# Fitting an antibody around a tyrosine on a DUF721 protein

A tyrosine sits on one of the helices of our target, a DUF721 domain-containing protein from Candidatus Doudnabacteria, offering a ring to lean on and a hydroxyl for hydrogen bonding. The binder is an antibody Fv with a heavy chain (HC) and a light chain (LC), each numbered sequentially. Every structure and binding effect here is a computed prediction, not a measurement.

Target: MESLKNLLKQKKKGRGLNRPLQIYELFGVWNDRAKSYFGGKNIRCHPKFLRGKTLYVQVQGAALASELQLRHADLVKKINDHFGKKMVERIVFKL

Starting antibody: VH: QVQLVQSGAEVKKPGASVKVSCKVSGYTFDDYPIHWVRQAPGKGLEWMGGFIVGKDKAIYAQKFQGRVTMTEDTSTDTAYMELSSLRSEDTAVYYCATPDFTEEGIKGLDPWGQGTLVTVSS VL: QSVVTQPPSVSAAPGQKVTISCSGSSSNIGGFGVSWYQQLPGTAPKLLIYDDDERPSGIPDRFSGSKSGTSATLGITGLQTGDEADYYCGTVPYPGTPEVFGGGTKLTVL

In silico complex, binder last:
Amino acid sequence: MESLKNLLKQKKKGRGLNRPLQIYELFGVWNDRAKSYFGGKNIRCHPKFLRGKTLYVQVQGAALASELQLRHADLVKKINDHFGKKMVERIVFKL
Amino acid sequence: QVQLVQSGAEVKKPGASVKVSCKVSGYTFDDYPIHWVRQAPGKGLEWMGGFIVGKDKAIYAQKFQGRVTMTEDTSTDTAYMELSSLRSEDTAVYYCATPDFTEEGIKGLDPWGQGTLVTVSS
Amino acid sequence: QSVVTQPPSVSAAPGQKVTISCSGSSSNIGGFGVSWYQQLPGTAPKLLIYDDDERPSGIPDRFSGSKSGTSATLGITGLQTGDEADYYCGTVPYPGTPEVFGGGTKLTVL
Repeated sequence: MESLKNLLKQKKKGRGLNRPLQIYELFGVWNDRAKSYFGGKNIRCHPKFLRGKTLYVQVQGAALASELQLRHADLVKKINDHFGKKMVERIVFKL
Repeated sequence: QVQLVQSGAEVKKPGASVKVSCKVSGYTFDDYPIHWVRQAPGKGLEWMGGFIVGKDKAIYAQKFQGRVTMTEDTSTDTAYMELSSLRSEDTAVYYCATPDFTEEGIKGLDPWGQGTLVTVSS
Repeated sequence: QSVVTQPPSVSAAPGQKVTISCSGSSSNIGGFGVSWYQQLPGTAPKLLIYDDDERPSGIPDRFSGSKSGTSATLGITGLQTGDEADYYCGTVPYPGTPEVFGGGTKLTVL
């Protein structure tokens, strides 16, 4: 996997954000949107990677994973609304 | 291979400001998130702030709100951290560092600059 | 004074193993990926582990990471005198969120 620094070196000034920078932004968006279901409180989960359009999220505890799974469709919508495109098709919650 | 090269050591009096530079060496710097971390003598690492990709803004640690400004100059591939109203407690080595990321996820801070010692004494 | 705590020091003989703990809350260790940094005397920190348990290229597999709840652990096996350093845990630098570092742990190899 080529690092973000090397990818940016290969690109010319004036182009939009490439995929690594969009994924960097996605992780911040995930964090903000997931907390909204829990009163803005931090929860024991974090995104690990995006493979294709599947976002993999590490979750500590089956109860939290179940809560997030119930909101799967809404989370995907909130994320894609931020990007104005289908950035994520599904989320996999890993224990 | 990218390197972050910082400006040299500085000695300042209380109440002054300091502006530390961090130049990307090895290739052209553009829209790069740079974070600043300081370390007082014999103490641990303290995150000061960093840039938000795509928003042309920085987020600062609450402790430094109102005293720190972080900027970038893409024409010279250089990031800057300016800390004002200096006190003796601001004596530290100041590091720049950058998040490393891939097309799949975020790693930690890698690489780091060599550090800039700022000494505040009367 | 850090909200993420580490033991101030640990020590072991060459060839032995040690673990270094990193304790926080859901607002840091439990809710974000965890990185570990090695700081050799007089040098800048170096990334050792990211995202709880991943190693960057060039880091030997005798360094390992793990996390459970709000506690993270760095494991070092086959200790060498060159491992004598300060070790810091920290949160992965997610955009738009403050980063947190642990207070640091001095490893002495006796």

That tyrosine is target Y24. At the outset, HC V53, P99, F101 and I106 and LC P95 gather around it. Along the target's strands, HC E104 forms a salt bridge with R51, while LC D51 engages H46 and K48. Each step mutates the template, meaning the best design so far.

## The heavy chain loops and the tyrosine's helix

Step 1 is HC I106V, which, the way I read the prediction, is a non-event for binding. The pose shifts, but valine rests against target Y24 and F27 in CDR-H3 just as isoleucine does. This aromatic patch apparently accepts a slightly smaller hydrophobe. The template keeps isoleucine.

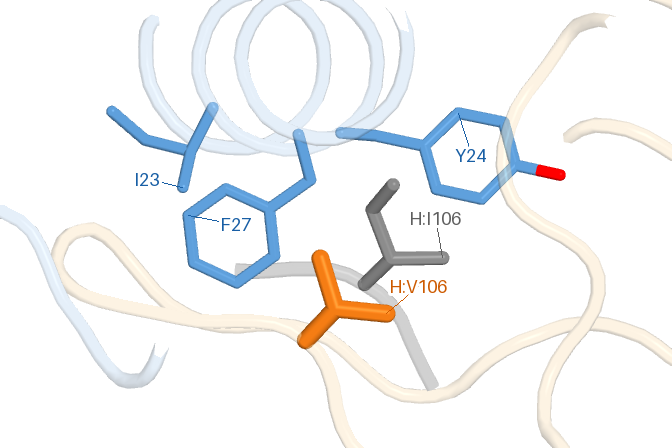
HC I106V beside target I23, Y24 and F27, with the old side chain gray, the new one orange and the target's residues blue. Here and below, any dashes link polar atoms that lie close in one sampled model; the discussion ignores those that don't recur across predictions.

If HC D30F/LC D52N is made in step 2, the antibody is predicted to bind worse. In CDR-H1, an aspartate grazing target K13 becomes a phenylalanine grazing L8 and K12. LC 52 only brushes target H46 either way. Losing acidic groups against a lysine-rich target may be the cost, though such faint contacts settle little. Neither mutation is kept.

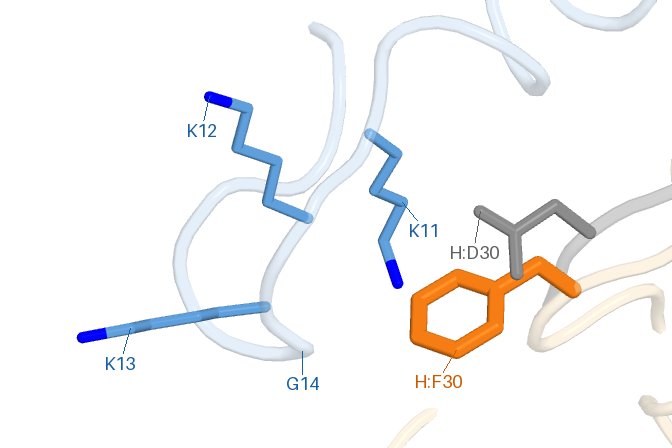
HC D30F near target K11, K12, K13 and G14.

Due to HC P99I in step 3, the modelled interaction is reinforced. Both residues lie against target Y24, but isoleucine may fit the ring better or free the CDR-H3 backbone from proline's constraint. LC Y94 gains contact with target N31 while losing its hydrogen bond to the P47 backbone, and HC F101 and E103 let go of target L21 and P20, respectively. That mixed ledger doesn't explain the gain by itself. P99I joins the template.

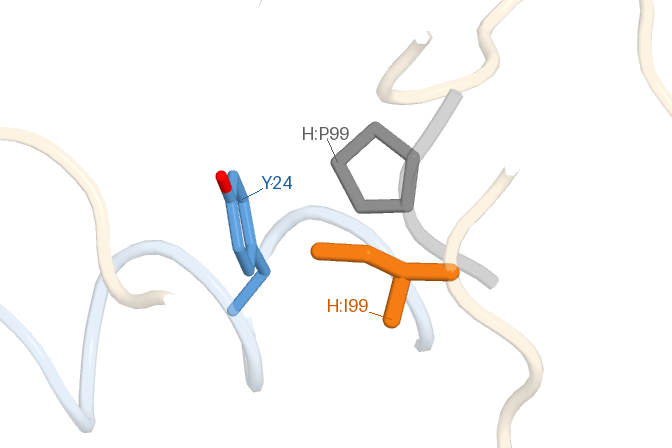
HC P99I next to target Y24.

## The strands and CDR-L1

Step 4, HC G105S/LC G33A, seems to help predicted binding. Both glycines only skim the target. The new CDR-H3 serine hydrogen-bonds to the backbone of target K48 and sits against F49, while the CDR-L1 alanine settles on target H46. Small side chains plausibly fill gaps here without crowding, though the credit cannot be divided. Both are carried forward.

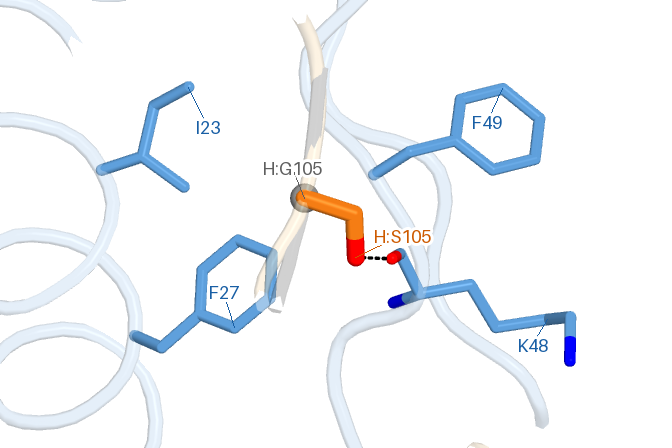
HC G105S with target I23, F27, K48 and F49.

In step 5, LC G31K/P95L probably impairs binding, and the predicted loss is large. Glycine 31 lies lightly along target residues I43 to H46. Lysine hydrogen-bonds to target N42 but brings its positive charge close to target K35. In CDR-L3, leucine scarcely reaches target Y24, where proline sits snugly. The pose moves, and LC S26 and S27 lose their hold on target R44 and N42. Repulsion and crowding are both plausible, and the template stays as it is.

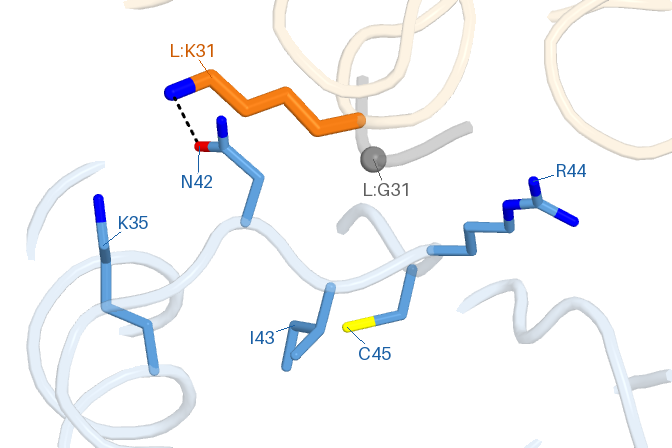
LC G31K among target K35, N42, I43, R44 and C45.

Step 6 brings HC V53Y/LC G31I, which I read as a large loss for predicted binding. Locally it looks productive: HC 53, with no steady contact in this template, now reaches target Y24 and E25, and the isoleucine meets target H46, Q58 and Q60. But the pose shifts again, LC S26 loses its bond to target R44, and HC E104 no longer lies against target R51. Since both a charged and an uncharged replacement accompany large losses, LC 31 may simply need to stay small, though neither is tested alone. The pair is dropped.

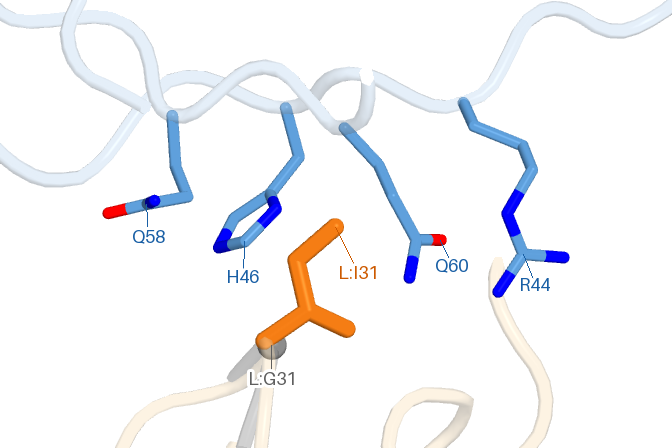
LC G31I with target R44, H46, Q58 and Q60, the old binder laid onto the new pose.

## CDR-H2 and the light chain around H46

If HC F51K/LC D52N is made in step 7, the antibody is expected to bind about equally well. Neither residue at HC 51 holds a steady target contact, and LC 52 still just brushes target H46. Seeing D52N tolerated points toward D30F as the trouble in step 2, although the template and partner mutation differ. Nothing is adopted.

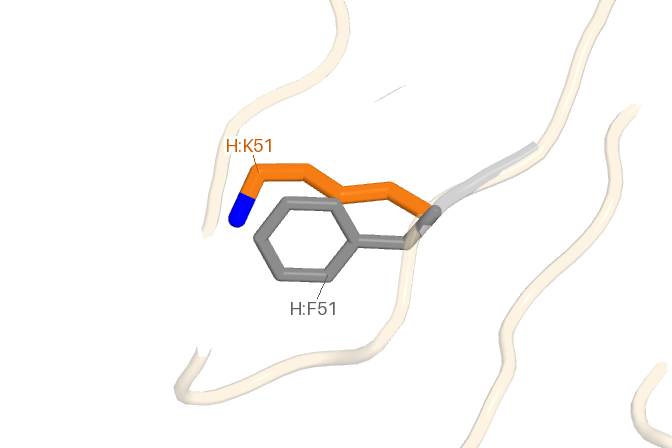
HC F51K, with the old binder laid onto the new pose and no target residue close enough to draw.

Due to LC F32Y/A33S in step 8, the modelled interaction is badly undermined. Tyrosine adds a hydrogen bond to target K35, where phenylalanine only skims N31, N42 and H46. Serine, however, gives up alanine's close fit against target H46, and HC F101 comes off target Y24. The new bond evidently doesn't make up for the rest, and both mutations are discarded.

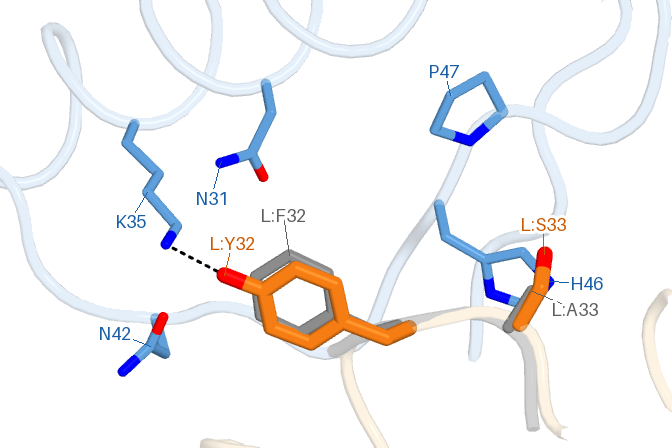
LC F32Y/A33S with target N31, K35, N42, H46 and P47.

Step 9, HC K107H/LC A33S, seems to hurt predicted binding severely. HC 107 has no steady target contact before or after. This time the serine hydrogen-bonds to target H46, as does LC D52, in a shifted pose. With or without that bond, serine accompanies a large loss, which suggests that a plain methyl suits this spot better than a hydroxyl that must shed water. The template is unchanged.

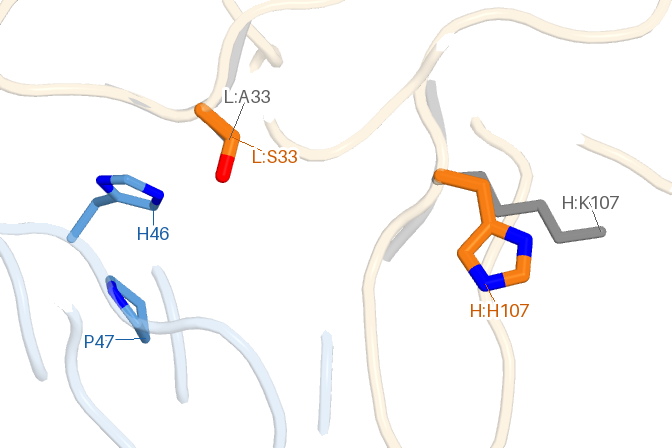
LC A33S/HC K107H, shown with target H46 and P47.

In step 10, HC D56Y/LC F32Y probably makes no difference to predicted binding. HC 56, in CDR-H2, finds no steady partner in either form. The LC tyrosine turns glancing contacts into hydrogen bonds with target N31 and K35, perhaps only replacing bonds those residues make with water. Its harmlessness here casts more suspicion on A33S in step 8. Neither mutation is taken up.

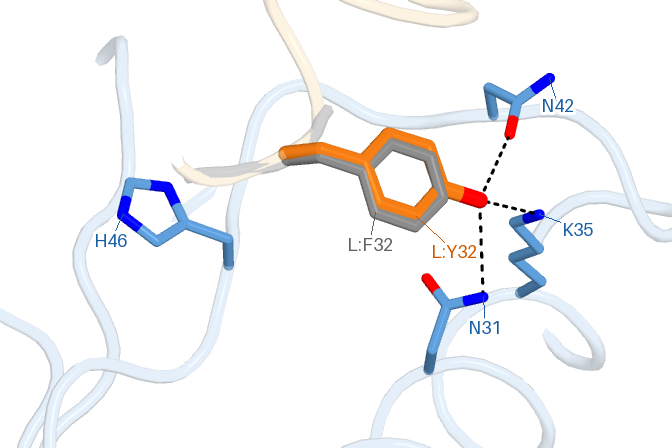
LC F32Y near target N31, K35, N42 and H46.

## The loops surrounding Y24 and F27

As I see it, LC Y94Q in step 11 is a loss for predicted binding. This CDR-L3 tyrosine spans target F27, G28 and P47, linking helix and strand. Glutamine trades that for a hydrogen bond to target N31, and HC D31 also loses touch with target L21. A broad ring likely covers this nonpolar surface better than a flexible amide, so tyrosine stays.

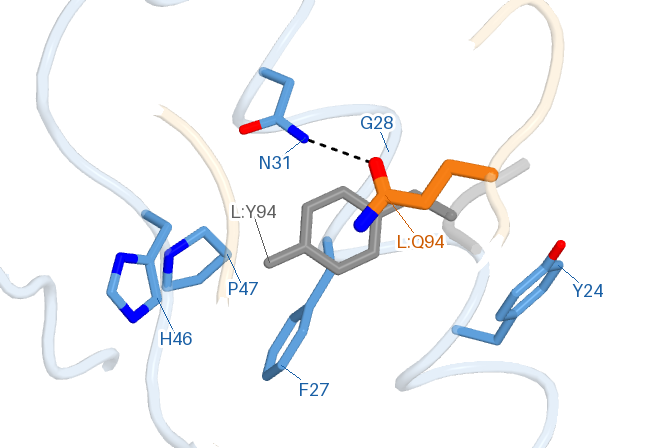
LC Y94Q with target Y24, F27, G28, N31, H46 and P47.

If LC P95I is made in step 12, the antibody should bind about as well, by prediction. Isoleucine keeps proline's contact with target Y24 and adds E25. Elsewhere, HC E103 gains target R19 and P20, while HC F101 loses Y24, so the changes may cancel. Proline looks dispensable, but the template retains it.

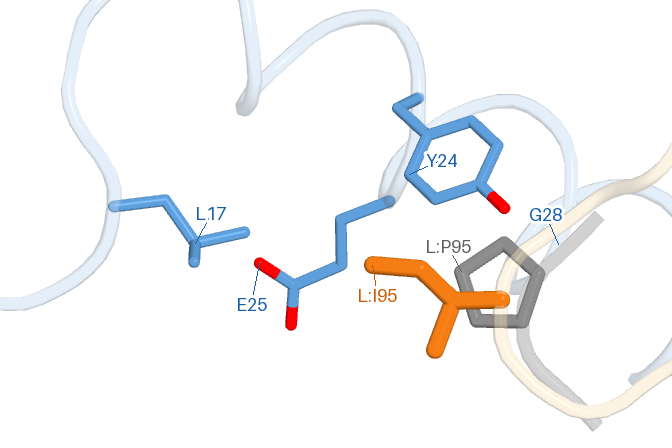
LC P95I beside target L17, Y24, E25 and G28.

With HC H35D/F51L in step 13, the modelled interaction is essentially undisturbed. The CDR-H1 histidine hydrogen-bonds to target Y24 and aspartate does not, while HC 51 again lacks a steady contact. That bond apparently contributes little on balance. The pair is not carried forward.

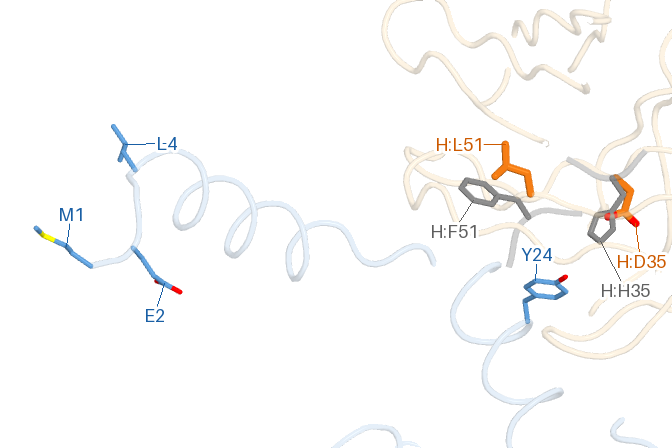
HC F51L/H35D with target M1, E2, L4 and Y24.

Step 14, HC D56E/I106K, seems to hurt predicted binding. HC 56 still has no steady partner. Lysine lies against target Y24 and F27 as isoleucine does, and LC S27 slips off target N42. Given that valine is tolerated at HC 106, placing a charge in this hydrophobic patch is the likelier problem. Both mutations are left behind.

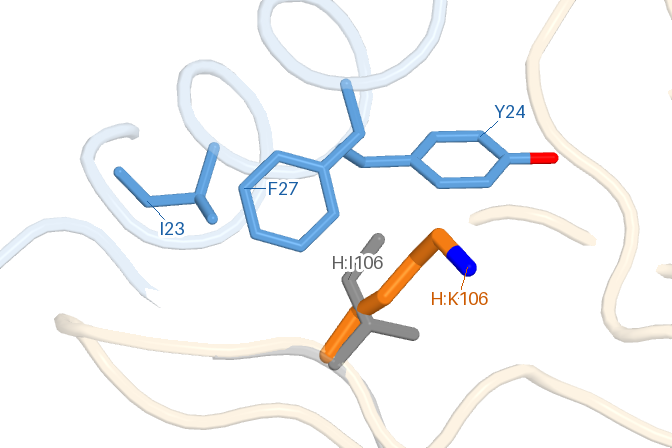
HC I106K against target I23, Y24 and F27.

In step 15, HC K55Y/LC P95S probably improves binding, according to the prediction. The CDR-H2 lysine has no steady contact, whereas tyrosine reaches target L7 and L17. Serine preserves the contact with target Y24, adds a backbone-to-backbone hydrogen bond to it, and hydrogen-bonds to target E25. Unlike proline, it has a backbone NH to offer, though so does isoleucine, so its small polar side chain may matter too. As the pose shifts, HC I52, E104 and I106 pick up target L21, L50 and I23, respectively. Either mutation could be responsible, and both are kept.

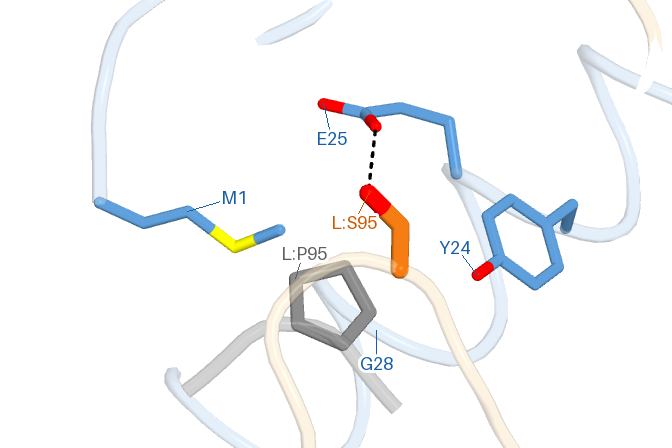
LC P95S with target M1, Y24, E25 and G28.

## The whole interface

The best design combines HC K55Y/P99I/G105S with LC G33A/P95S. It is predicted to bind far better than the starting antibody, with a confidently modelled interface.

Final antibody: VH: QVQLVQSGAEVKKPGASVKVSCKVSGYTFDDYPIHWVRQAPGKGLEWMGGFIVGYDKAIYAQKFQGRVTMTEDTSTDTAYMELSSLRSEDTAVYYCATIDFTEESIKGLDPWGQGTLVTVSS VL: QSVVTQPPSVSAAPGQKVTISCSGSSSNIGGFAVSWYQQLPGTAPKLLIYDDDERPSGIPDRFSGSKSGTSATLGITGLQTGDEADYYCGTVPYSGTPEVFGGGTKLTVL

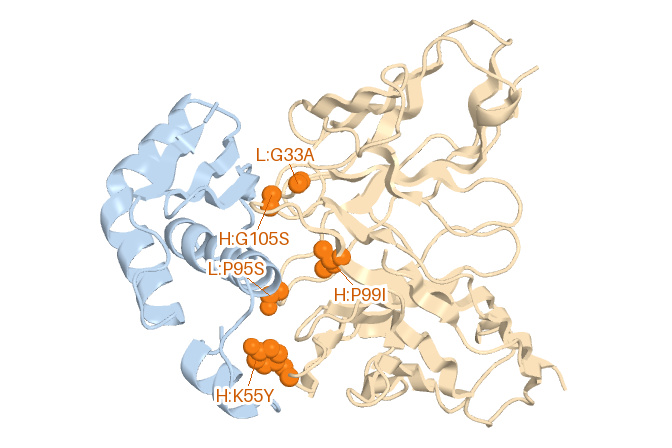
The final complex, with the target pale blue, the binder pale orange and side chains that differ from the start as orange spheres.

The predictions favor hydrophobic cover for target Y24 and F27: isoleucine at HC 99, isoleucine or valine at HC 106, and an aromatic ring at LC 94. Tyrosine at HC 55, reaching the target's leucines, is favored together with serine at LC 95, bonding to target Y24 and E25.

Along the strands, they favor small residues: serine at HC 105 against the target K48 backbone, alanine at LC 33 against target H46, and glycine at LC 31. The salt bridges from HC E104 to target R51 and LC D51 to target K48 are present in both the starting and final models, though never tested by mutation.

The predictions argue against glutamine at LC 94 and, on evidence from paired mutations, against bulk at LC 31, serine at LC 33, lysine at HC 106 and phenylalanine at HC 30. Extra hydrogen bonds bring no dependable predicted gain, especially when they displace a close nonpolar fit.